A glutamate stands out from a helix of a STAS/SEC14 domain-containing protein from Hymenobacter, offering a negative charge close to a patch of leucine and aromatic side chains. This protein is our target, and the binder is an antibody Fv.

Target sequence: MPIALLSTSEVLDLYHDEENDWLYLDWKGALELANVQEDCQHILTYIGRLGTKKALNDNSHITKISWELVKWVADVYLPATARAGMACVAWVHSQALECRSDVELLLPVADSRPPLLSMFDDVAAAYAWLRSVRLPAAPARR

Starting design: VH: QVQLVQSGAELKKPGSSVKVSCKASGYDIEIYATNWVKQAPGQGLEWIGRIYALLELAHYNQDFKDKATLTVDKSTNTAYMELSSLRSEDTAVYYCARQEHHALDDWGQGTLVTVSS VL: DIQMTQSPSTLSASVGDRVTITCKASENIYNYLSWYQQKPGKAPKLLIYGASNLQTGVPSRFSGSGSGTDFTLTISSLQPDDFATYYCGQLYSRLLTFGQGTKVEVK

Computed backbone of the complex, before any changes:
Amino acid sequence: MPIALLSTSEVLDLYHDEENDWLYLDWKGALELANVQEDCQHILTYIGRLGTKKALNDNSHITKISWELVKWVADVYLPATARAGMACVAWVHSQALECRSDVELLLPVADSRPPLLSMFDDVAAAYAWLRSVRLPAAPARR
Amino acid sequence: QVQLVQSGAELKKPGSSVKVSCKASGYDIEIYATNWVKQAPGQGLEWIGRIYALLELAHYNQDFKDKATLTVDKSTNTAYMELSSLRSEDTAVYYCARQEHHALDDWGQGTLVTVSS
Amino acid sequence: DIQMTQSPSTLSASVGDRVTITCKASENIYNYLSWYQQKPGKAPKLLIYGASNLQTGVPSRFSGSGSGTDFTLTISSLQPDDFATYYCGQLYSRLLTFGQGTKVEVK
């Protein structure tokens, strides 16, 4: 599991898994567009600075997420992560069925452009898959 | 050696516009948020807005949403703020600042904009 | 908007004094509070981030404390270079807000 806490907010604990060299995003509670956007910018900064190409996006502790937020993530945030250097993301679903349904509806239409996105029901499956992905090294940005 | 260098002082007439530049060196402006702050003569700090270049998103103080427009040119590593319909109360020093650690960790030297008839 | 209220507005002190400035947020901002120093004609300079973390290059006589709504900047032994105006700012909410400032001046 993650070994270095990078930052924490009301809705996100952000970790760097130094052994695997990826970001672990532990989202929690009810997500609102305005607060998520600030945490998303913070994540983008760390992607660039650390040069990490992988993220484990854990939504399993999310209790509520709006359609508006999911659409913004699909249309704006995920493409931005690719521009910052992100190559693949393991996405762990929320246990809340309505949150899962919105994600499955909107994110599968986000096409084949980077980052490569795979969805999982639990962290262990996401972790194993993310470790298996082979990517070329890239230098960190400042 | 993070540094933000702003364009020089401006003397403007009411009703005109001004575009202030903020050139970053020592880091990639695209991966940090850039904030803009107003300080009128003898007054405190007033936040204008912030731009997230990679997100293509800007947030504005409500008092400035019809006054200021924020942009970034990644090819020159430069942020811009345009102020429109200038009035005498827009006379102030304007700062750009980089956002890090939920704080403004590096600031430009400031740009004085003077609006007079 | 989250309002930030500093006190005092002006503080007269002598070199060597312990100086305490307070900042109160109108709602919980956890520890997303920063402190800035500004001298006349110069840009603000970050001193403290995350309520208590000393920015690189800032002297150890500066310290910050607090969480939630009540925050304090302390200068343990005031030096001549410390006469300046100090601002708190919060960046928990989308809308960054500053306190009105505290001028520390020669007694």

All structures and outcomes here are computed, and none has been confirmed by experiment. Numbering is sequential along each chain; binder residues are marked heavy or light, and the rest are the target's.

That glutamate, E38, starts out salt-bridged to heavy R50 and hydrogen-bonded to heavy Y52 and heavy Q99. Nearby, heavy L54 and heavy L55 lie against L44.

What does heavy E56G, in CDR-H2, do to this design? The mutant ranks far lower and is dropped. The glutamate only grazes R83, yet with glycine the antibody has no reliable predicted placement. So faint a contact does not explain the loss.

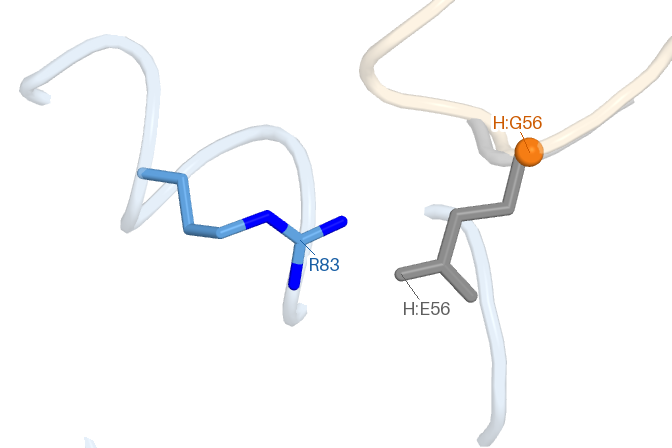
Heavy E56G beside R83, with the old side chain gray, the new residue orange and the target blue. Each close-up shows one of several predicted models, with close polar atoms joined by dashes; the description keeps to bonds found in a majority of the models.

How about heavy E30A, in CDR-H1? It is computed to be strongly unfavorable. Alanine gives up the salt bridge to R141, the antibody shifts, and heavy D28 loses its own bridge to that arginine. New contacts at C40 and R49 apparently do not compensate, and the parent sequence stays.

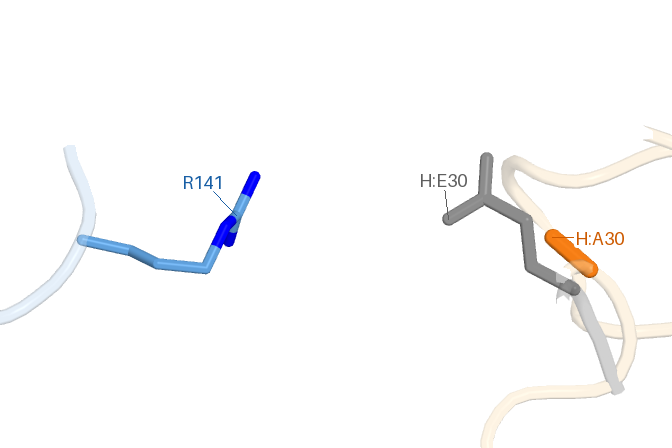
Heavy E30A with target R141.

What follows from heavy L54W, in CDR-H2? This mutant ranks far lower. Leucine rests against L44, R83 and A84, with a backbone hydrogen bond to R83, while the tryptophan version cannot be placed with confidence. The double ring is probably too bulky here.

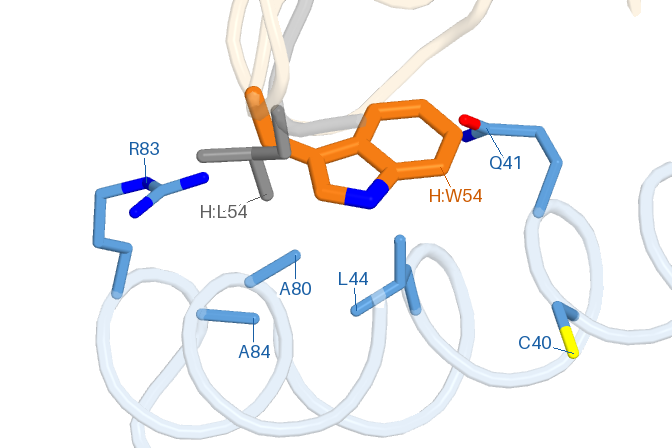
Heavy L54W laid onto the parent's pose, among target C40, Q41, L44, A80, R83 and A84.

Does light L91G, in CDR-L3, make a difference? Yes, it ranks lower. Leucine brushes E38, whereas glycine makes no lasting contact, although light Y30 gains a hydrogen bond to E10. The leucine may help support the neighboring loops, and it is retained.

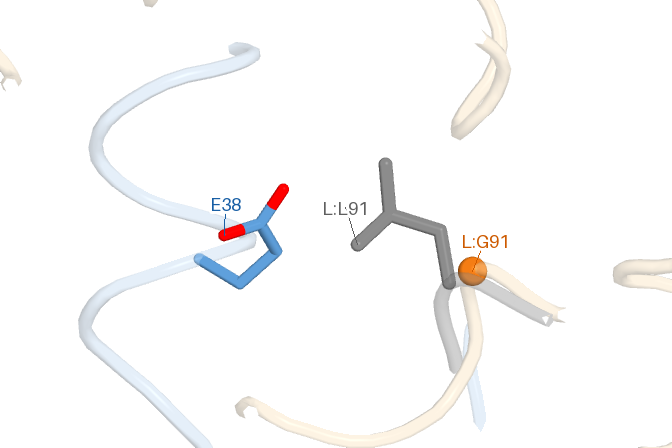
Light L91G with target E38.

What if heavy G26R/L57V, in CDR-H1 and CDR-H2, joins light Y92W in CDR-L3? The combination is computed to be strongly unfavorable. Heavy G26 and heavy L57 only skim R142 and Q37, respectively, and light Y92 has no stable partner. The mutant yields no dependable complex, and no single mutation can be blamed.

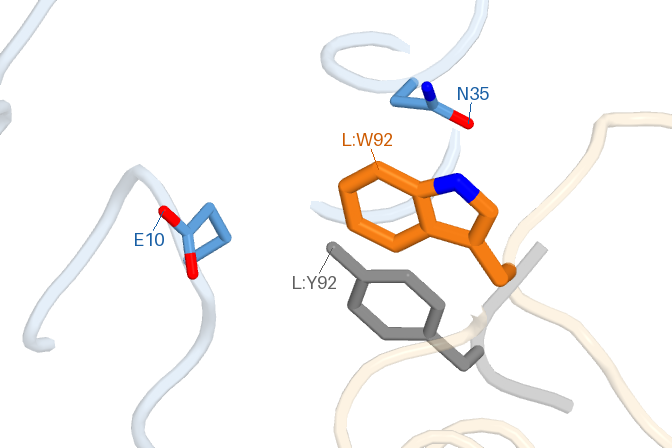
Light Y92W with target E10 and N35.

Where does light Y30F, in CDR-L1, land? It ranks about level with the parent sequence and is not adopted. Tyrosine just reaches E10, and phenylalanine sits more fully against it. Neither the hydroxyl nor closer ring contact seems to count for much.

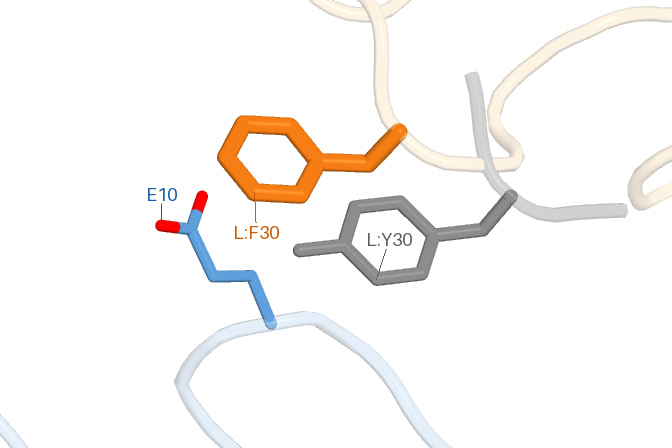
Light Y30F with target E10.

And light Y30K, at the same position? This mutant ranks higher and becomes the parent sequence. Lysine lies against E10 as phenylalanine does, so its positive charge beside the acid is the likely advantage. The bridge from heavy E30 to R141 disappears, suggesting that this bridge alone does not account for the cost of heavy E30A.

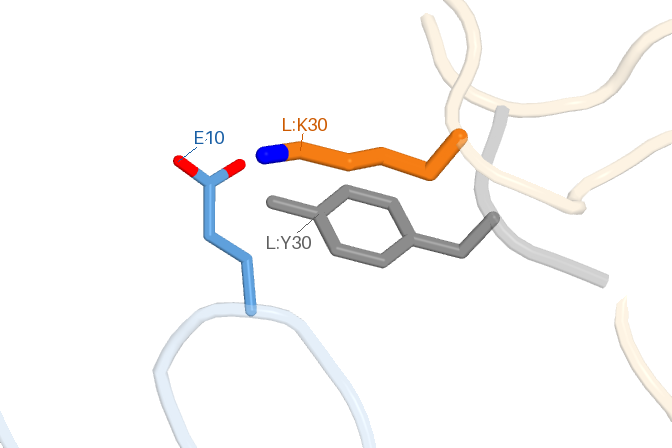
Light Y30K with target E10.

How does heavy A33R/L55F/E56D fare, across CDR-H1 and CDR-H2? It ranks far lower. In the parent sequence, heavy A33 grazes Q41, heavy L55 nestles among Q41, L44, W72 and Y77, and heavy E56 now bridges to R83. The mutant has no trustworthy placement. Crowding by the larger side chains or the shorter reach of aspartate could each contribute.

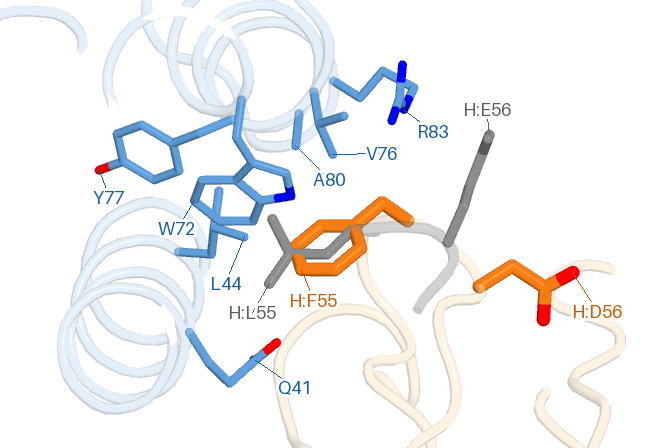
Heavy L55F/E56D laid onto the parent's pose, with target Q41, L44, W72, V76, Y77, A80 and R83.

What comes of heavy H102R, in CDR-H3? The mutation is computed to be favorable and is carried forward. Histidine leans on H42, whereas arginine lies against E38, where a long, positive side chain plausibly suits the acid. Heavy R50 regains its bridge to E38, and heavy D28 and heavy E30 reconnect with R142 and R141, respectively.

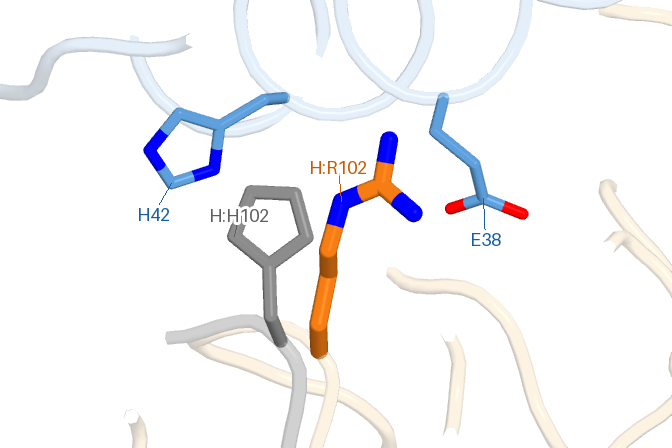
Heavy H102R with target E38 and H42.

What would you expect from heavy I31L/A33G, in CDR-H1, with light Y92N? The mutant ranks higher, and all three mutations enter the parent sequence. Heavy L31 keeps the backbone hydrogen bonds to Q41 and T45 and the contact with G48, but trades packing at T45 and R49 for A84 and R141. Heavy G33 eases away from Q41, and light N92 loses a faint touch on E10. Elsewhere, heavy L57 settles on Q37 and heavy E56 loses its bridge to R83. The loop may fit the helix better, though the credit cannot be divided.

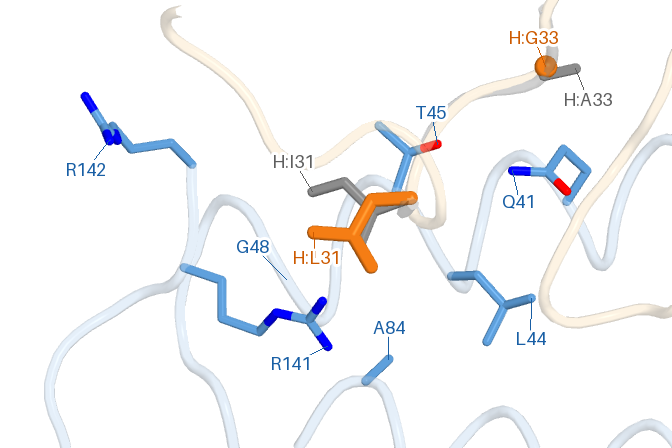
Heavy I31L/A33G with target Q41, L44, T45, G48, A84, R141 and R142.

Which way does heavy Y32N/L54Y go, in CDR-H1 and CDR-H2? It is computed to be strongly unfavorable. Heavy Y32 covers T45 and hydrogen-bonds to R49, while the shorter asparagine merely skims Q41 and T45. Heavy Y54 preserves the leucine's contacts with R83 and A84, and heavy D28 loses its bridge to R141. The contacts point toward heavy Y32N, but neither mutation is tested alone.

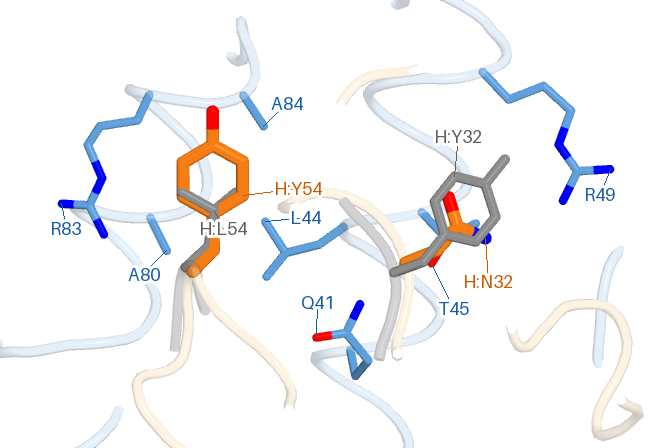
Heavy Y32N/L54Y with target Q41, L44, T45, R49, A80, R83 and A84.

What does heavy E56G do in the present parent sequence? The ranking is essentially unchanged, and glutamate stays. A glancing contact with R83 is lost, with none of the penalty seen in the starting design. A mutation's effect can evidently depend on the sequence around it.

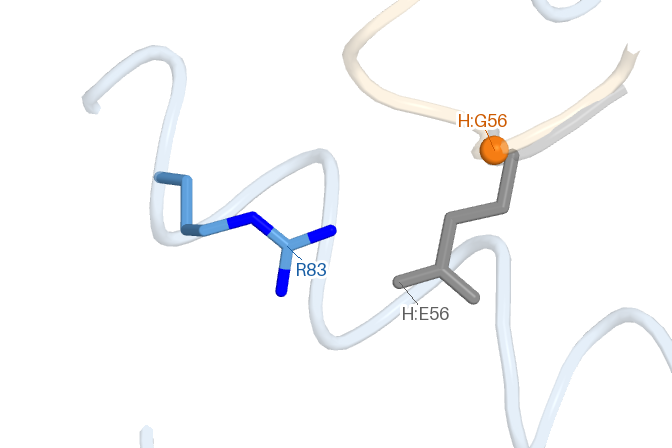
Heavy E56G with target R83.

How do heavy H101G and light L95P, in CDR-H3 and CDR-L3, perform together? The pair ranks higher and is kept. Heavy position 101 only brushes H42 before and after, and light position 95 makes no consistent contact. The changes appear next door, where heavy E100 now rests on and hydrogen-bonds to H42, and heavy R102 hydrogen-bonds to N35. Glycine's flexibility, proline's rigidity or both may reposition the loops.

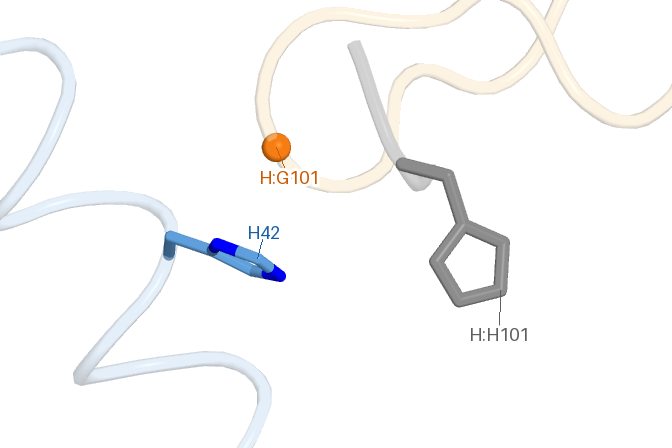
Heavy H101G with target H42.

What about heavy Y32R/Y52W/L57A, spanning CDR-H1 and CDR-H2? This set is computed to be unfavorable. Heavy R32 loses the tyrosine's hold on T45 and R49, perhaps repelled by the latter. Heavy W52 lies on Q41 and L44 without the hydrogen bond to E38, while heavy A57 still meets Q37. The antibody shifts, gaining salt bridges to R83 but losing the backbone bonds of heavy L31.

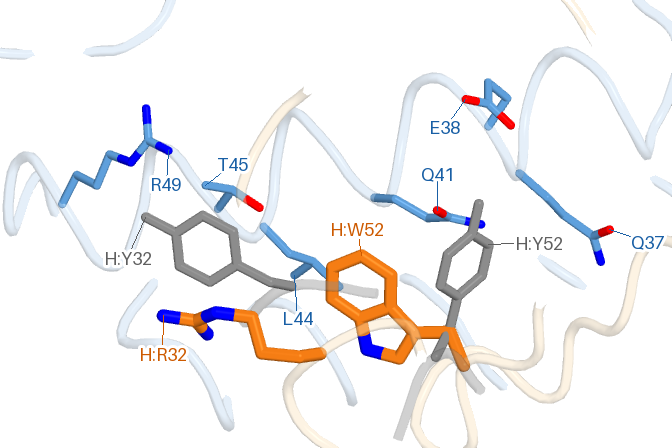
Heavy Y32R/Y52W with target Q37, E38, Q41, L44, T45 and R49.

Where does heavy Y52R/L54N/R102S, in CDR-H2 and CDR-H3, place? It ranks far lower. The mutations replace the tyrosine bonded to E38, the leucine against L44, R83 and A84, and the arginine spanning N35 and E38. No convincing complex emerges, possibly because polar and nonpolar anchors go at once.

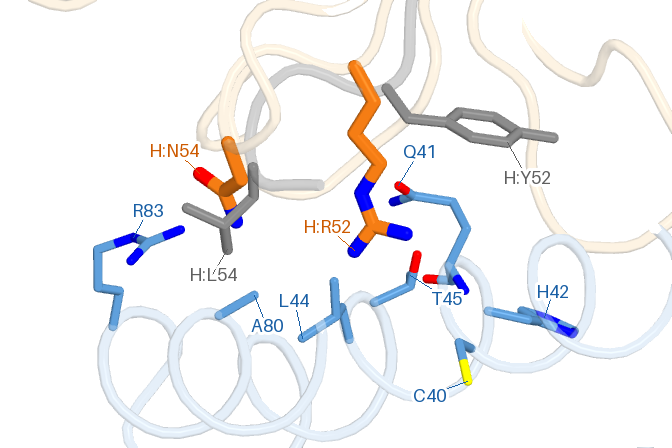
Heavy Y52R/L54N laid onto the parent's pose, with target C40, Q41, H42, L44, T45, A80 and R83.

What does heavy Y52Q do on its own? It is computed to be strongly unfavorable. Glutamine still touches Q41 but loses both the packing and the hydrogen bond at E38. The antibody moves, and heavy L31 lets go of Q41, T45 and G48. Since the tryptophan-containing mutant also shifts, tyrosine's combination of ring and hydroxyl probably helps set the alignment.

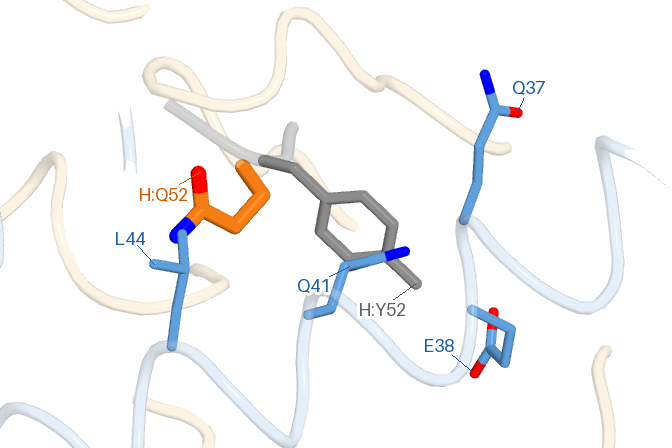
Heavy Y52Q with target Q37, E38, Q41 and L44.

How does heavy L31T/L55I, in CDR-H1 and CDR-H2, compare? It ranks far lower, leaving the parent sequence in place. Heavy T31 keeps the backbone bonds but no longer reaches G48 or A84. Heavy I55 holds W72 but loses Q41, L44 and Y77. Hydrogen bonds from heavy Q99 to E38 and heavy E100 to H42 also vanish. Both new residues branch close to the backbone, so either may lack the shape that leucine supplies.

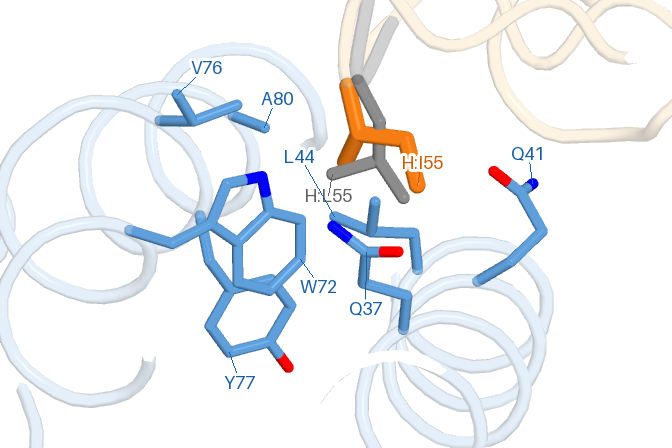
Heavy L55I with target Q37, Q41, L44, W72, V76, Y77 and A80.

The best design overall combines heavy I31L/A33G/H101G/H102R with light Y30K/Y92N/L95P. It ranks far higher than the start, and its interface is predicted with confidence.

Final design: VH: QVQLVQSGAELKKPGSSVKVSCKASGYDIELYGTNWVKQAPGQGLEWIGRIYALLELAHYNQDFKDKATLTVDKSTNTAYMELSSLRSEDTAVYYCARQEGRALDDWGQGTLVTVSS VL: DIQMTQSPSTLSASVGDRVTITCKASENIKNYLSWYQQKPGKAPKLLIYGASNLQTGVPSRFSGSGSGTDFTLTISSLQPDDFATYYCGQLNSRPLTFGQGTKVEVK

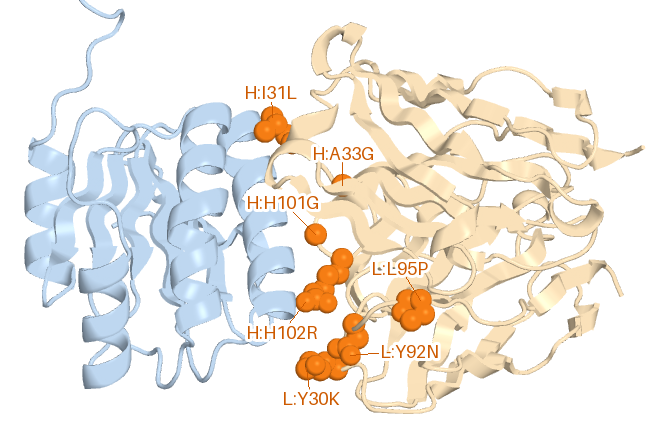
The whole final complex, with the target pale blue, the binder pale orange and side chains that differ from the start as orange spheres.

So what does this target want from a binder? The predictions favor positive charges and hydrogen-bond donors around E38, supplied by heavy R50, heavy Y52, heavy Q99 and heavy R102. They also favor lysine at light position 30, which ends up salt-bridged to E10. The surface formed by L44, W72, Y77 and A84 appears to suit leucines at heavy positions 54 and 55. Along the helix, heavy L31 supplies backbone bonds to Q41 and T45, heavy Y32 engages T45 and R49, and the acidic heavy E100 pairs with H42 and R49.

The predictions argue against tryptophan at heavy position 54, glutamine in place of heavy Y52, and stripping the side chain from heavy E30 or light L91. Replacing heavy Y32 or heavy L55, or shortening heavy L31, also looks risky, though that evidence comes only from combined mutations.